# Nanobody mutants against the addiction module toxin RelE

The target, RelE from an unclassified Devosia (possibly one domain of the protein): MIIRWTQTAQRDRDDAIDYLMEESPQAALLVDQRIDDSLPILHHHPYAGRIGRARGTRELIVPDTPYIAVYRVEGQEILILRLVHMARH

The starting nanobody (VHH): EVQLVESGGGLVRAGGSLRLSCAASLRLGSSITVDIGWFRQDPGKEREFVAAINSNDGSTSYPDSVKGRFTISKDNARNAVYLQMNNLKPEDTAVYYCAVRLIGRRKSGPWMYWGQGTQVTVSS

Folding the sequences together gives this model.
Amino acid sequence: MIIRWTQTAQRDRDDAIDYLMEESPQAALLVDQRIDDSLPILHHHPYAGRIGRARGTRELIVPDTPYIAVYRVEGQEILILRLVHMARH
Amino acid sequence: EVQLVESGGGLVRAGGSLRLSCAASLRLGSSITVDIGWFRQDPGKEREFVAAINSNDGSTSYPDSVKGRFTISKDNARNAVYLQMNNLKPEDTAVYYCAVRLIGRRKSGPWMYWGQGTQVTVSS
Repeated sequence: MIIRWTQTAQRDRDDAIDYLMEESPQAALLVDQRIDDSLPILHHHPYAGRIGRARGTRELIVPDTPYIAVYRVEGQEILILRLVHMARH
Repeated sequence: EVQLVESGGGLVRAGGSLRLSCAASLRLGSSITVDIGWFRQDPGKEREFVAAINSNDGSTSYPDSVKGRFTISKDNARNAVYLQMNNLKPEDTAVYYCAVRLIGRRKSGPWMYWGQGTQVTVSS
């Protein structure tokens, strides 16, 4: 399965990284790494995320970060819809 | 973890050349790039920016004091950054430090990762 990021999800990620860059560049680096390390599980386990708040969505917690990837399984694709902070979700 | 190791310093006569190397060990995600740069410091003076290169697009920057004499370059195969210093002058004598800053899509971090430095001495 192919993992794709919507424009909105990519913008969420860019905003999160930019925020963290001002607070702690080390945290920005870590979160960026953890996102790239964790999402590939969906290649083989597309339903590994919990059932999401919105109909037809799932939510994958990015380990050791306060972030959640909101996604949908669409045919042979995993579509990342949003990246959200747990405190704002 | 970010680790920086400089090498290539030494003693050279004015007009000569040296090539400094910086081996940078860091792991990046897909949303962050880095600038890798060189700074230098004389005893009792503030650090002076010397050169930088962006890891993604290869763009470079230099202050006027070294422009045309110094060239920063990157070897992706070796994960190394080089500073070629030509036509060296006694005022180029300093400890040279490799440094890294993280670059996000719209914001950059400060120069916060530093090596231990390598001495360059230019005799007249």

The site is a helical, largely acidic surface, with a hydrophobic patch formed by target Ile17, Met21, Pro25, Ala28 and Leu29. The nanobody's CDR1 lies against target Asp32, Gln33, Asp36 and Asp37, CDR3 reaches target Asp14, Asp15, Asp18 and Glu22, and both loops touch the patch.

All structures and binding effects here are model predictions, and experiments might show otherwise. Numbering is sequential along each chain, and residues belong to the nanobody unless assigned to the target. Each mutant is made from and compared with the reference, the best design so far.

## 1. p.Gly29Ile

As a variant of the reference, p.Gly29Ile is predicted to be a much weaker binder. Gly29 in CDR1 only grazes target Asp32, Gln33 and Asp36, and isoleucine finds no lasting contact. The pose shifts, and Arg27 and Ser30 lose their backbone hydrogen bonds to those residues. A branched hydrophobic side chain probably fits poorly here.

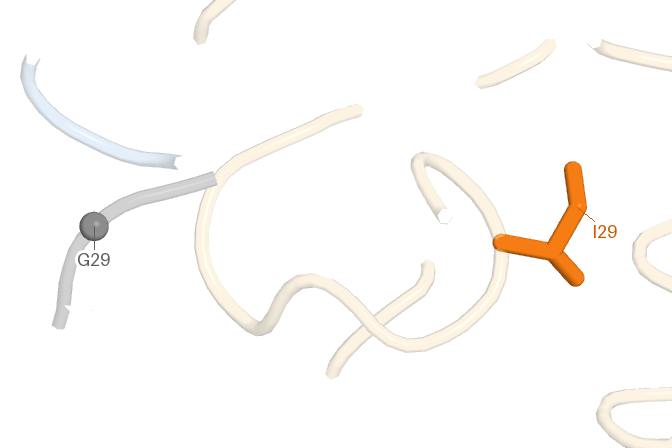
p.Gly29Ile with the old binder laid onto the new pose, old side chain gray and new orange; target residues, blue in close-ups, are too distant to draw. These views use one predicted model apiece and draw its polar contacts as dashes; only those that persist from model to model count as bonds in the text.

## 2. p.Gly29Gln

In the model, p.Gly29Gln is a large loss for binding. Glutamine could in principle hydrogen-bond to the polar target residues that glycine skims, but the mutant has no reliable pose. Polarity alone seems insufficient, and size may matter.

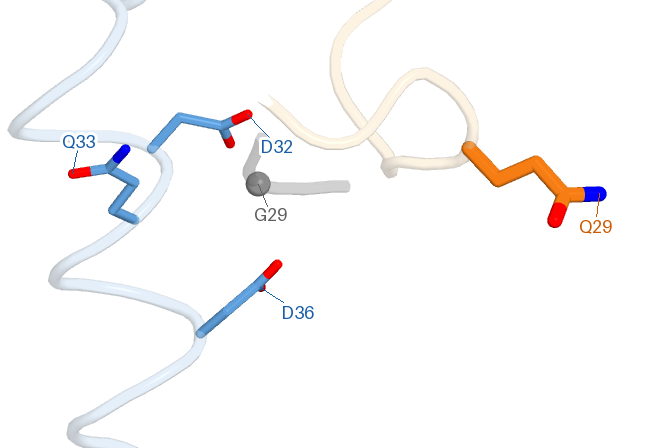
p.Gly29Gln laid onto the earlier pose, with target Asp32, Gln33 and Asp36.

## 3. p.Lys107Thr

The mutation modeled here, p.Lys107Thr, appears to leave binding about unchanged. Lys107 in CDR3 rests on target Asp18 and forms a salt bridge with target Glu22. Threonine gives up the bridge and sits against target Asp18 and Met21, suggesting that this charge pair is dispensable. The reference stays.

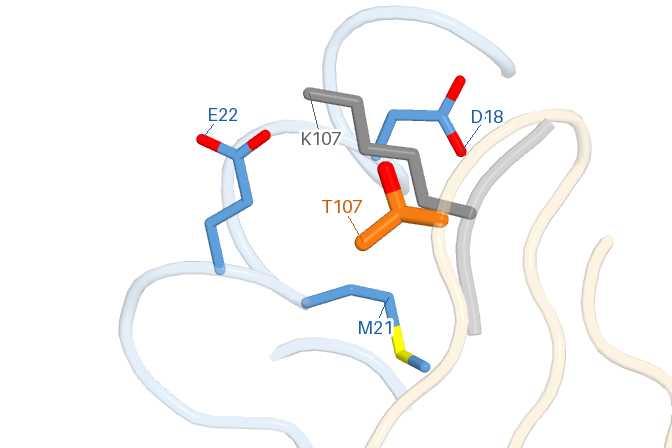
p.Lys107Thr with target Asp18, Met21 and Glu22.

## 4. p.Gly29Ser

Relative to the reference, p.Gly29Ser is predicted to be a stronger binder. Where glycine hardly touches, serine hydrogen-bonds to target Asp32 and packs against it and target Gln33. Its hydroxyl apparently reaches the carboxylate without crowding the loop. Although Ile32 loses its contacts with target Asp32, this mutant becomes the reference.

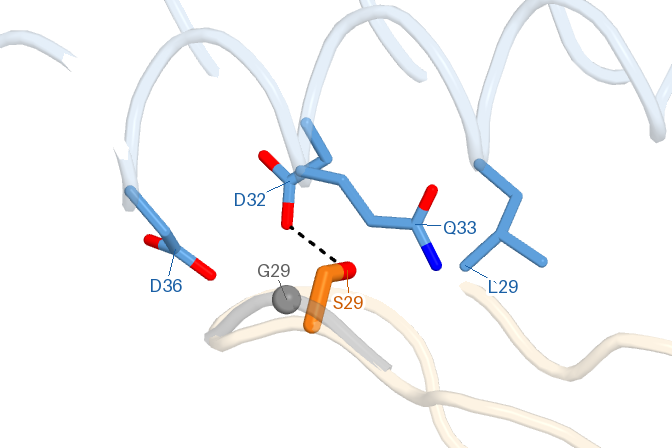
p.Gly29Ser with target Leu29, Asp32, Gln33 and Asp36.

## 5. p.Arg27Gln + p.Ser30Gln + p.Arg106Leu

By prediction, p.Arg27Gln + p.Ser30Gln + p.Arg106Leu is a major loss for binding. In the reference, Arg27 pairs with target Asp37, Ser30 hydrogen-bonds to target Asp32 and Asp36, and Arg106 pairs with target Asp15 and Asp18. The mutant has no dependable pose. Removing two positive charges that face acids is a plausible cause, though no mutation is isolated.

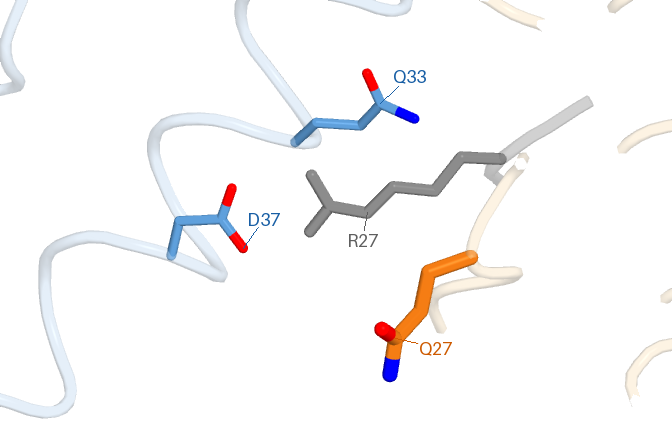
p.Arg27Gln with target Gln33 and Asp37.

## 6. p.Ser30Asn + p.Arg106Lys + p.Pro110Ile

Modeling p.Ser30Asn + p.Arg106Lys + p.Pro110Ile indicates severely impaired binding, with no trustworthy pose. Asparagine enlarges a hydrogen-bonding serine, lysine keeps the charge but lacks arginine's broad guanidinium group, and isoleucine replaces a rigid proline that brushes target Pro25. Preserving charge is not enough in this combination.

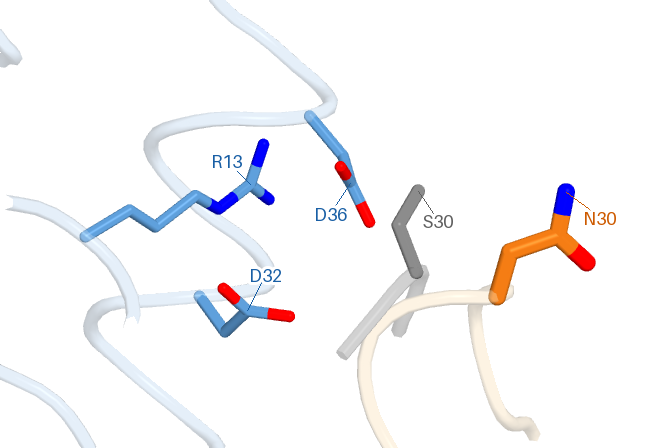
p.Ser30Asn laid onto the earlier pose, with target Arg13, Asp32 and Asp36.

## 7. p.Ser29Glu + p.Arg105Leu + p.Arg106Phe

Compared with the reference, p.Ser29Glu + p.Arg105Leu + p.Arg106Phe is expected to be a far weaker binder. The model cannot place it with confidence. The replaced arginines form salt bridges with target Asp14, Asp15 and Asp18, while glutamate puts an acid where serine bonds to target Asp32. All three changes plausibly worsen the charge match.

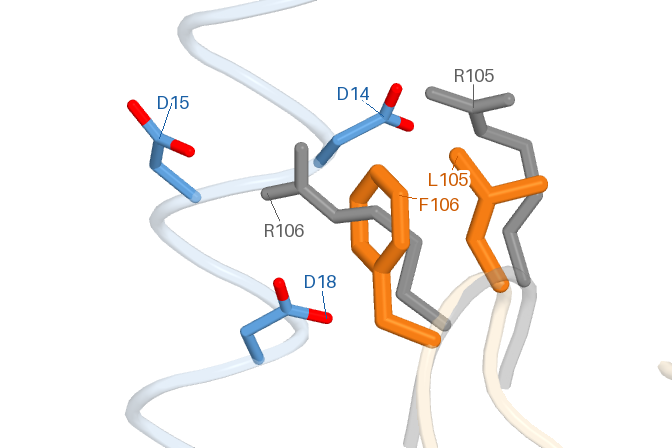
p.Arg105Leu + p.Arg106Phe laid onto the earlier pose, with target Asp14, Asp15 and Asp18.

## 8. p.Ser29Trp

As computed, p.Ser29Trp is a heavy loss for binding. Serine's hydrogen bond to target Asp32 disappears, and tryptophan makes no stable contact. Neighboring Ser30 also loses its bonds to target Asp32 and Asp36. As with the other larger residues at position 29, bulk is the likely problem.

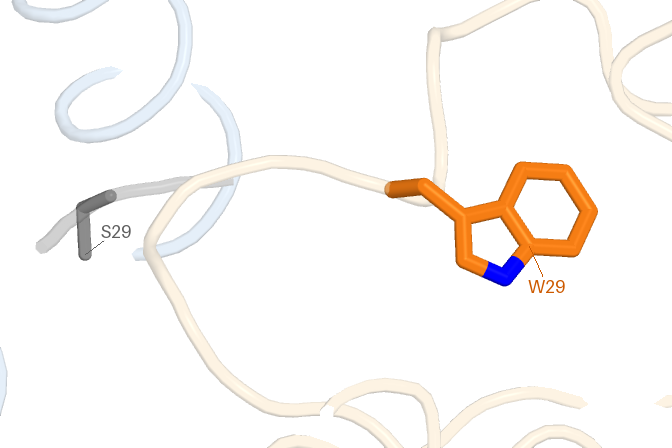
p.Ser29Trp with the old binder laid onto the new pose and no target residue near enough to draw.

## 9. p.Ile32Tyr

The change modeled here, p.Ile32Tyr, appears to impair binding greatly. Ile32 in CDR1 lies on hydrophobic target Ile17, Ala28 and Leu29. Tyrosine keeps target Ile17 but otherwise meets target Arg13, Asp14 and Asp32, hydrogen-bonding to Asp14. The pose moves, and Ser29 loses its hold on target Asp32. The new polar contacts apparently cannot replace a compact hydrophobic fit.

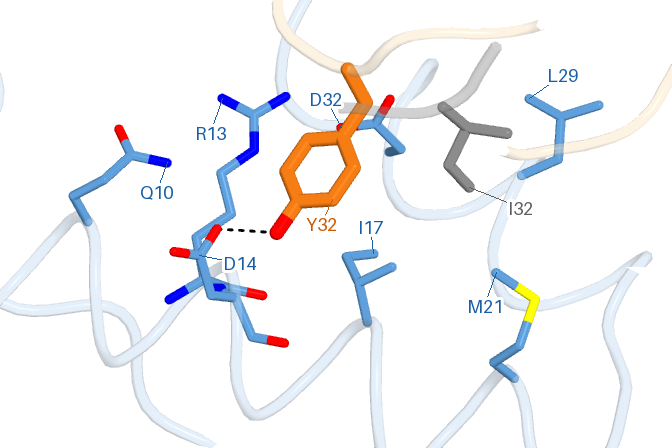
p.Ile32Tyr with target residues including Arg13, Asp14, Ile17, Leu29 and Asp32.

## 10. p.Ser30His + p.Ser31Asn + p.Lys107Ile

As a variant of the reference, p.Ser30His + p.Ser31Asn + p.Lys107Ile is predicted to be a weaker binder. His30 keeps the backbone bonds and touches target Arg13, but lacks serine's side-chain bond to target Asp36. Asn31 trades a side-chain bond to target Asp32 for one to target Asp14. Ile107 lies on target Met21 and Glu22 without a salt bridge. Since threonine is tolerated at 107, the CDR1 changes are the likelier cause.

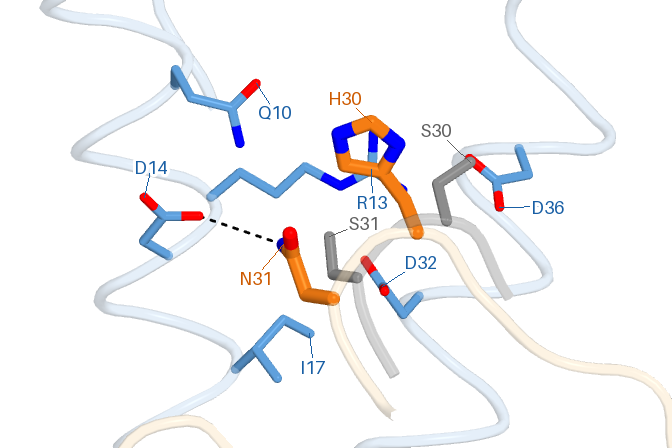
p.Ser30His + p.Ser31Asn with target residues including Arg13, Asp14, Asp32 and Asp36.

## 11. p.Gly104Thr + p.Lys107Arg + p.Gly109Ser

In the model, p.Gly104Thr + p.Lys107Arg + p.Gly109Ser is a gain for binding. Two CDR3 glycines that scarcely reach the target give way to firmer contacts: Thr104 on target Met21 and Ser109 on target Pro25. Position 107 moves its salt bridge from target Glu22 to Asp18, which Arg106 relinquishes, and also leans on target Met21. Better packing or a less flexible loop may help, but credit cannot be divided. All three mutations enter the reference.

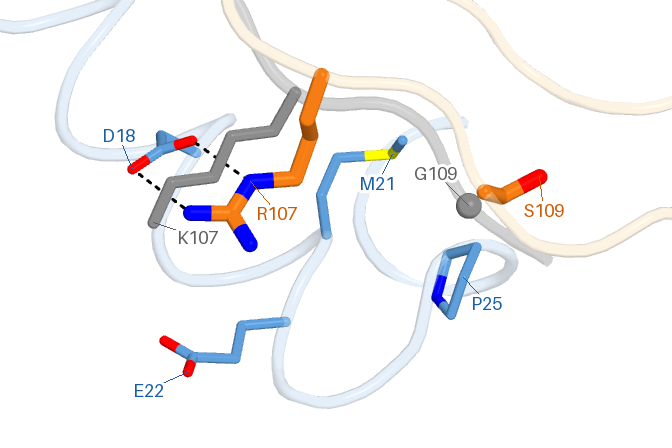
p.Lys107Arg + p.Gly109Ser with target Asp18, Met21, Glu22 and Pro25.

## 12. p.Ser55Trp + p.Asn56Tyr + p.Met112Leu

Modeling p.Ser55Trp + p.Asn56Tyr + p.Met112Leu points to sharply impaired binding. The two CDR2 positions make no persistent contact before or after. In CDR3, Met112 touches target Pro25 and Gln26, whereas leucine keeps only Pro25. Ser30 also loses a backbone bond to target Asp32. These modest changes do not explain so large a drop.

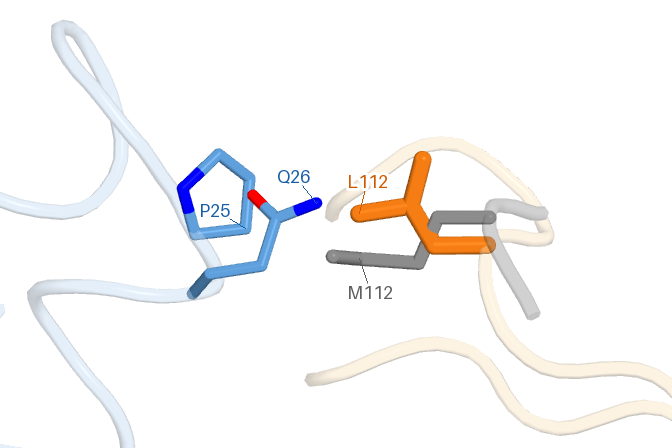
p.Met112Leu with target Pro25 and Gln26.

## 13. p.Ile103Val

Relative to the reference, p.Ile103Val is predicted to be about as effective a binder. Neither side chain at this CDR3 position holds a contact with the target, which probably explains why trimming one carbon matters little. Arg106 and Arg107 gain salt bridges without an overall benefit, and Ile103 is kept.

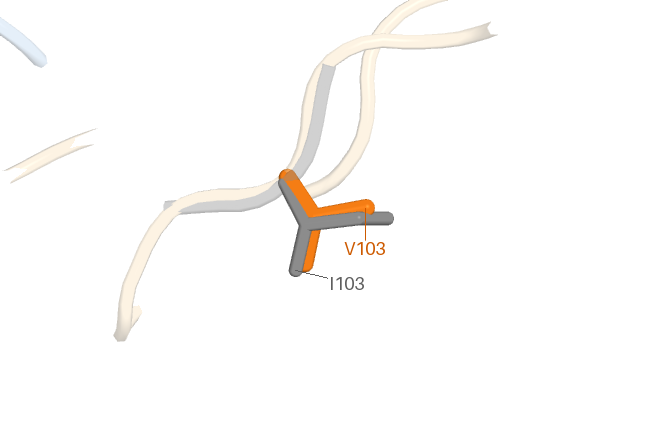
p.Ile103Val, with no target residue close enough to draw.

## 14. p.Arg106Pro

By prediction, p.Arg106Pro is a large loss for binding. Arg106 lies across target Asp14, Asp15 and Asp18, forming a salt bridge with Asp15; the mutant has no reliable pose. Proline removes both charge and reach and restricts the backbone, and any of these could be responsible.

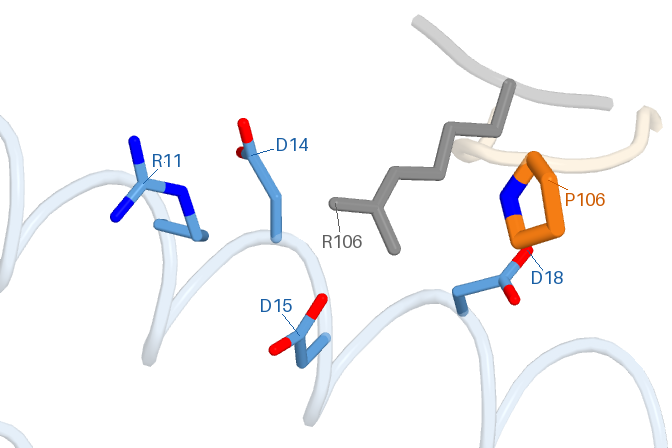
p.Arg106Pro laid onto the earlier pose, with target Arg11, Asp14, Asp15 and Asp18.

## 15. p.Thr104Ile

The substitution modeled here, p.Thr104Ile, appears to impair binding severely. Threonine touches only target Met21, while isoleucine also reaches target Ile17, Ala28, Leu29 and Asp32, the surface Ile32 uses in the reference. Arg27 loses its contacts with target Gln33 and Asp37, and Arg105 comes near the like-charged target Arg13. The added hydrophobic contact seems to come at the expense of CDR1.

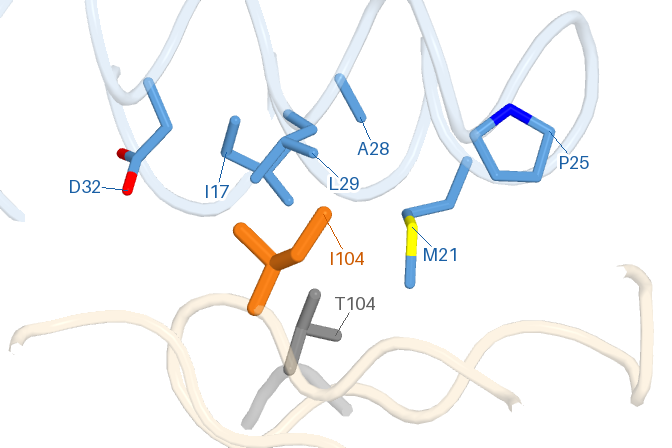
p.Thr104Ile with target Ile17, Met21, Pro25, Ala28, Leu29 and Asp32.

## 16. p.Ser30Pro + p.Arg107Met + p.Tyr113Leu

Compared with the reference, p.Ser30Pro + p.Arg107Met + p.Tyr113Leu is expected to be a much weaker binder. Pro30, lacking both hydroxyl and backbone NH, loses serine's bonds to target Asp32 and Asp36. Met107 gives up the salt bridge to target Asp18 and lies on target Met21 and Glu22. Leu113 packs against target Gln26, which tyrosine only skims. Disruption of CDR1 is a plausible cause, but is not tested alone.

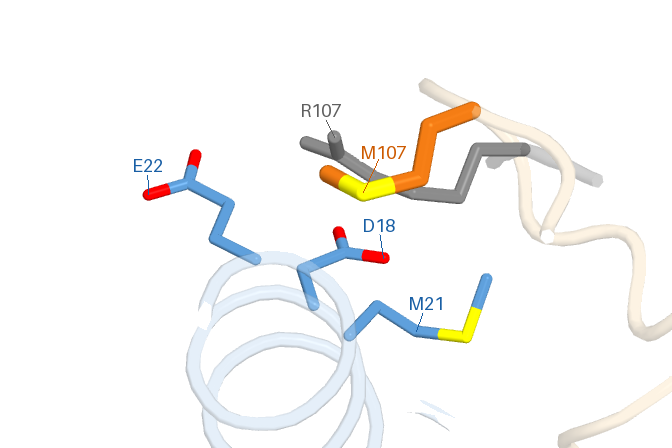
p.Arg107Met with target Asp18, Met21 and Glu22.

## The best design

Mutant 11 is the best overall, carrying p.Gly29Ser + p.Gly104Thr + p.Lys107Arg + p.Gly109Ser. It is predicted to bind far better than the starting nanobody, with a confidently modeled interface.

Its sequence: EVQLVESGGGLVRAGGSLRLSCAASLRLSSSITVDIGWFRQDPGKEREFVAAINSNDGSTSYPDSVKGRFTISKDNARNAVYLQMNNLKPEDTAVYYCAVRLITRRRSSPWMYWGQGTQVTVSS

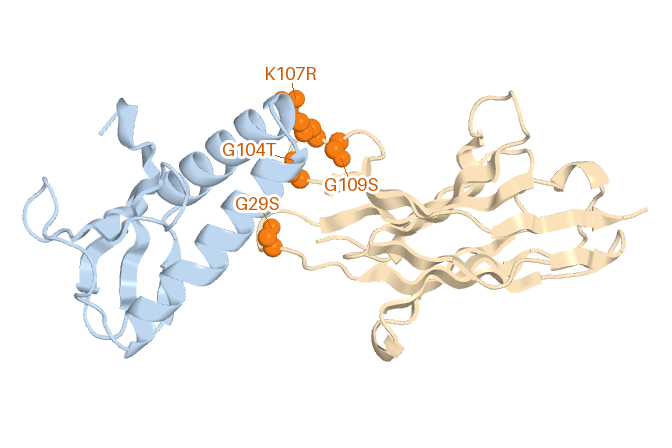
The whole final complex, target pale blue and binder pale orange, with side chains that differ from the start as orange spheres.

## What the target wants

In CDR1, the predictions favor small hydrogen-bonding residues: Ser29, Ser30 and Ser31 all engage target Asp32, and Ser30 also holds target Asp36. The evidence is clearest at 29, where serine beats glycine and every larger residue fares poorly; positions 30 and 31 change only in combinations.

On the hydrophobic patch, the predictions favor aliphatic Ile32, accompanied by Leu102 and Met112, with small Thr104 and Ser109 alongside. The best design also pairs Arg27, Arg105, Arg106 and Arg107 with target Asp37, Asp14, Asp15 and Asp18, respectively. Every mutant that replaces Arg106 lacks a reliable pose, whereas 107 tolerates threonine and 103 tolerates valine.

The models argue against bulk at 29, tyrosine at 32, isoleucine at 104 and proline at 106. Extra contacts tend not to pay when CDR1 loses its polar bonds along target Asp32 to Asp37.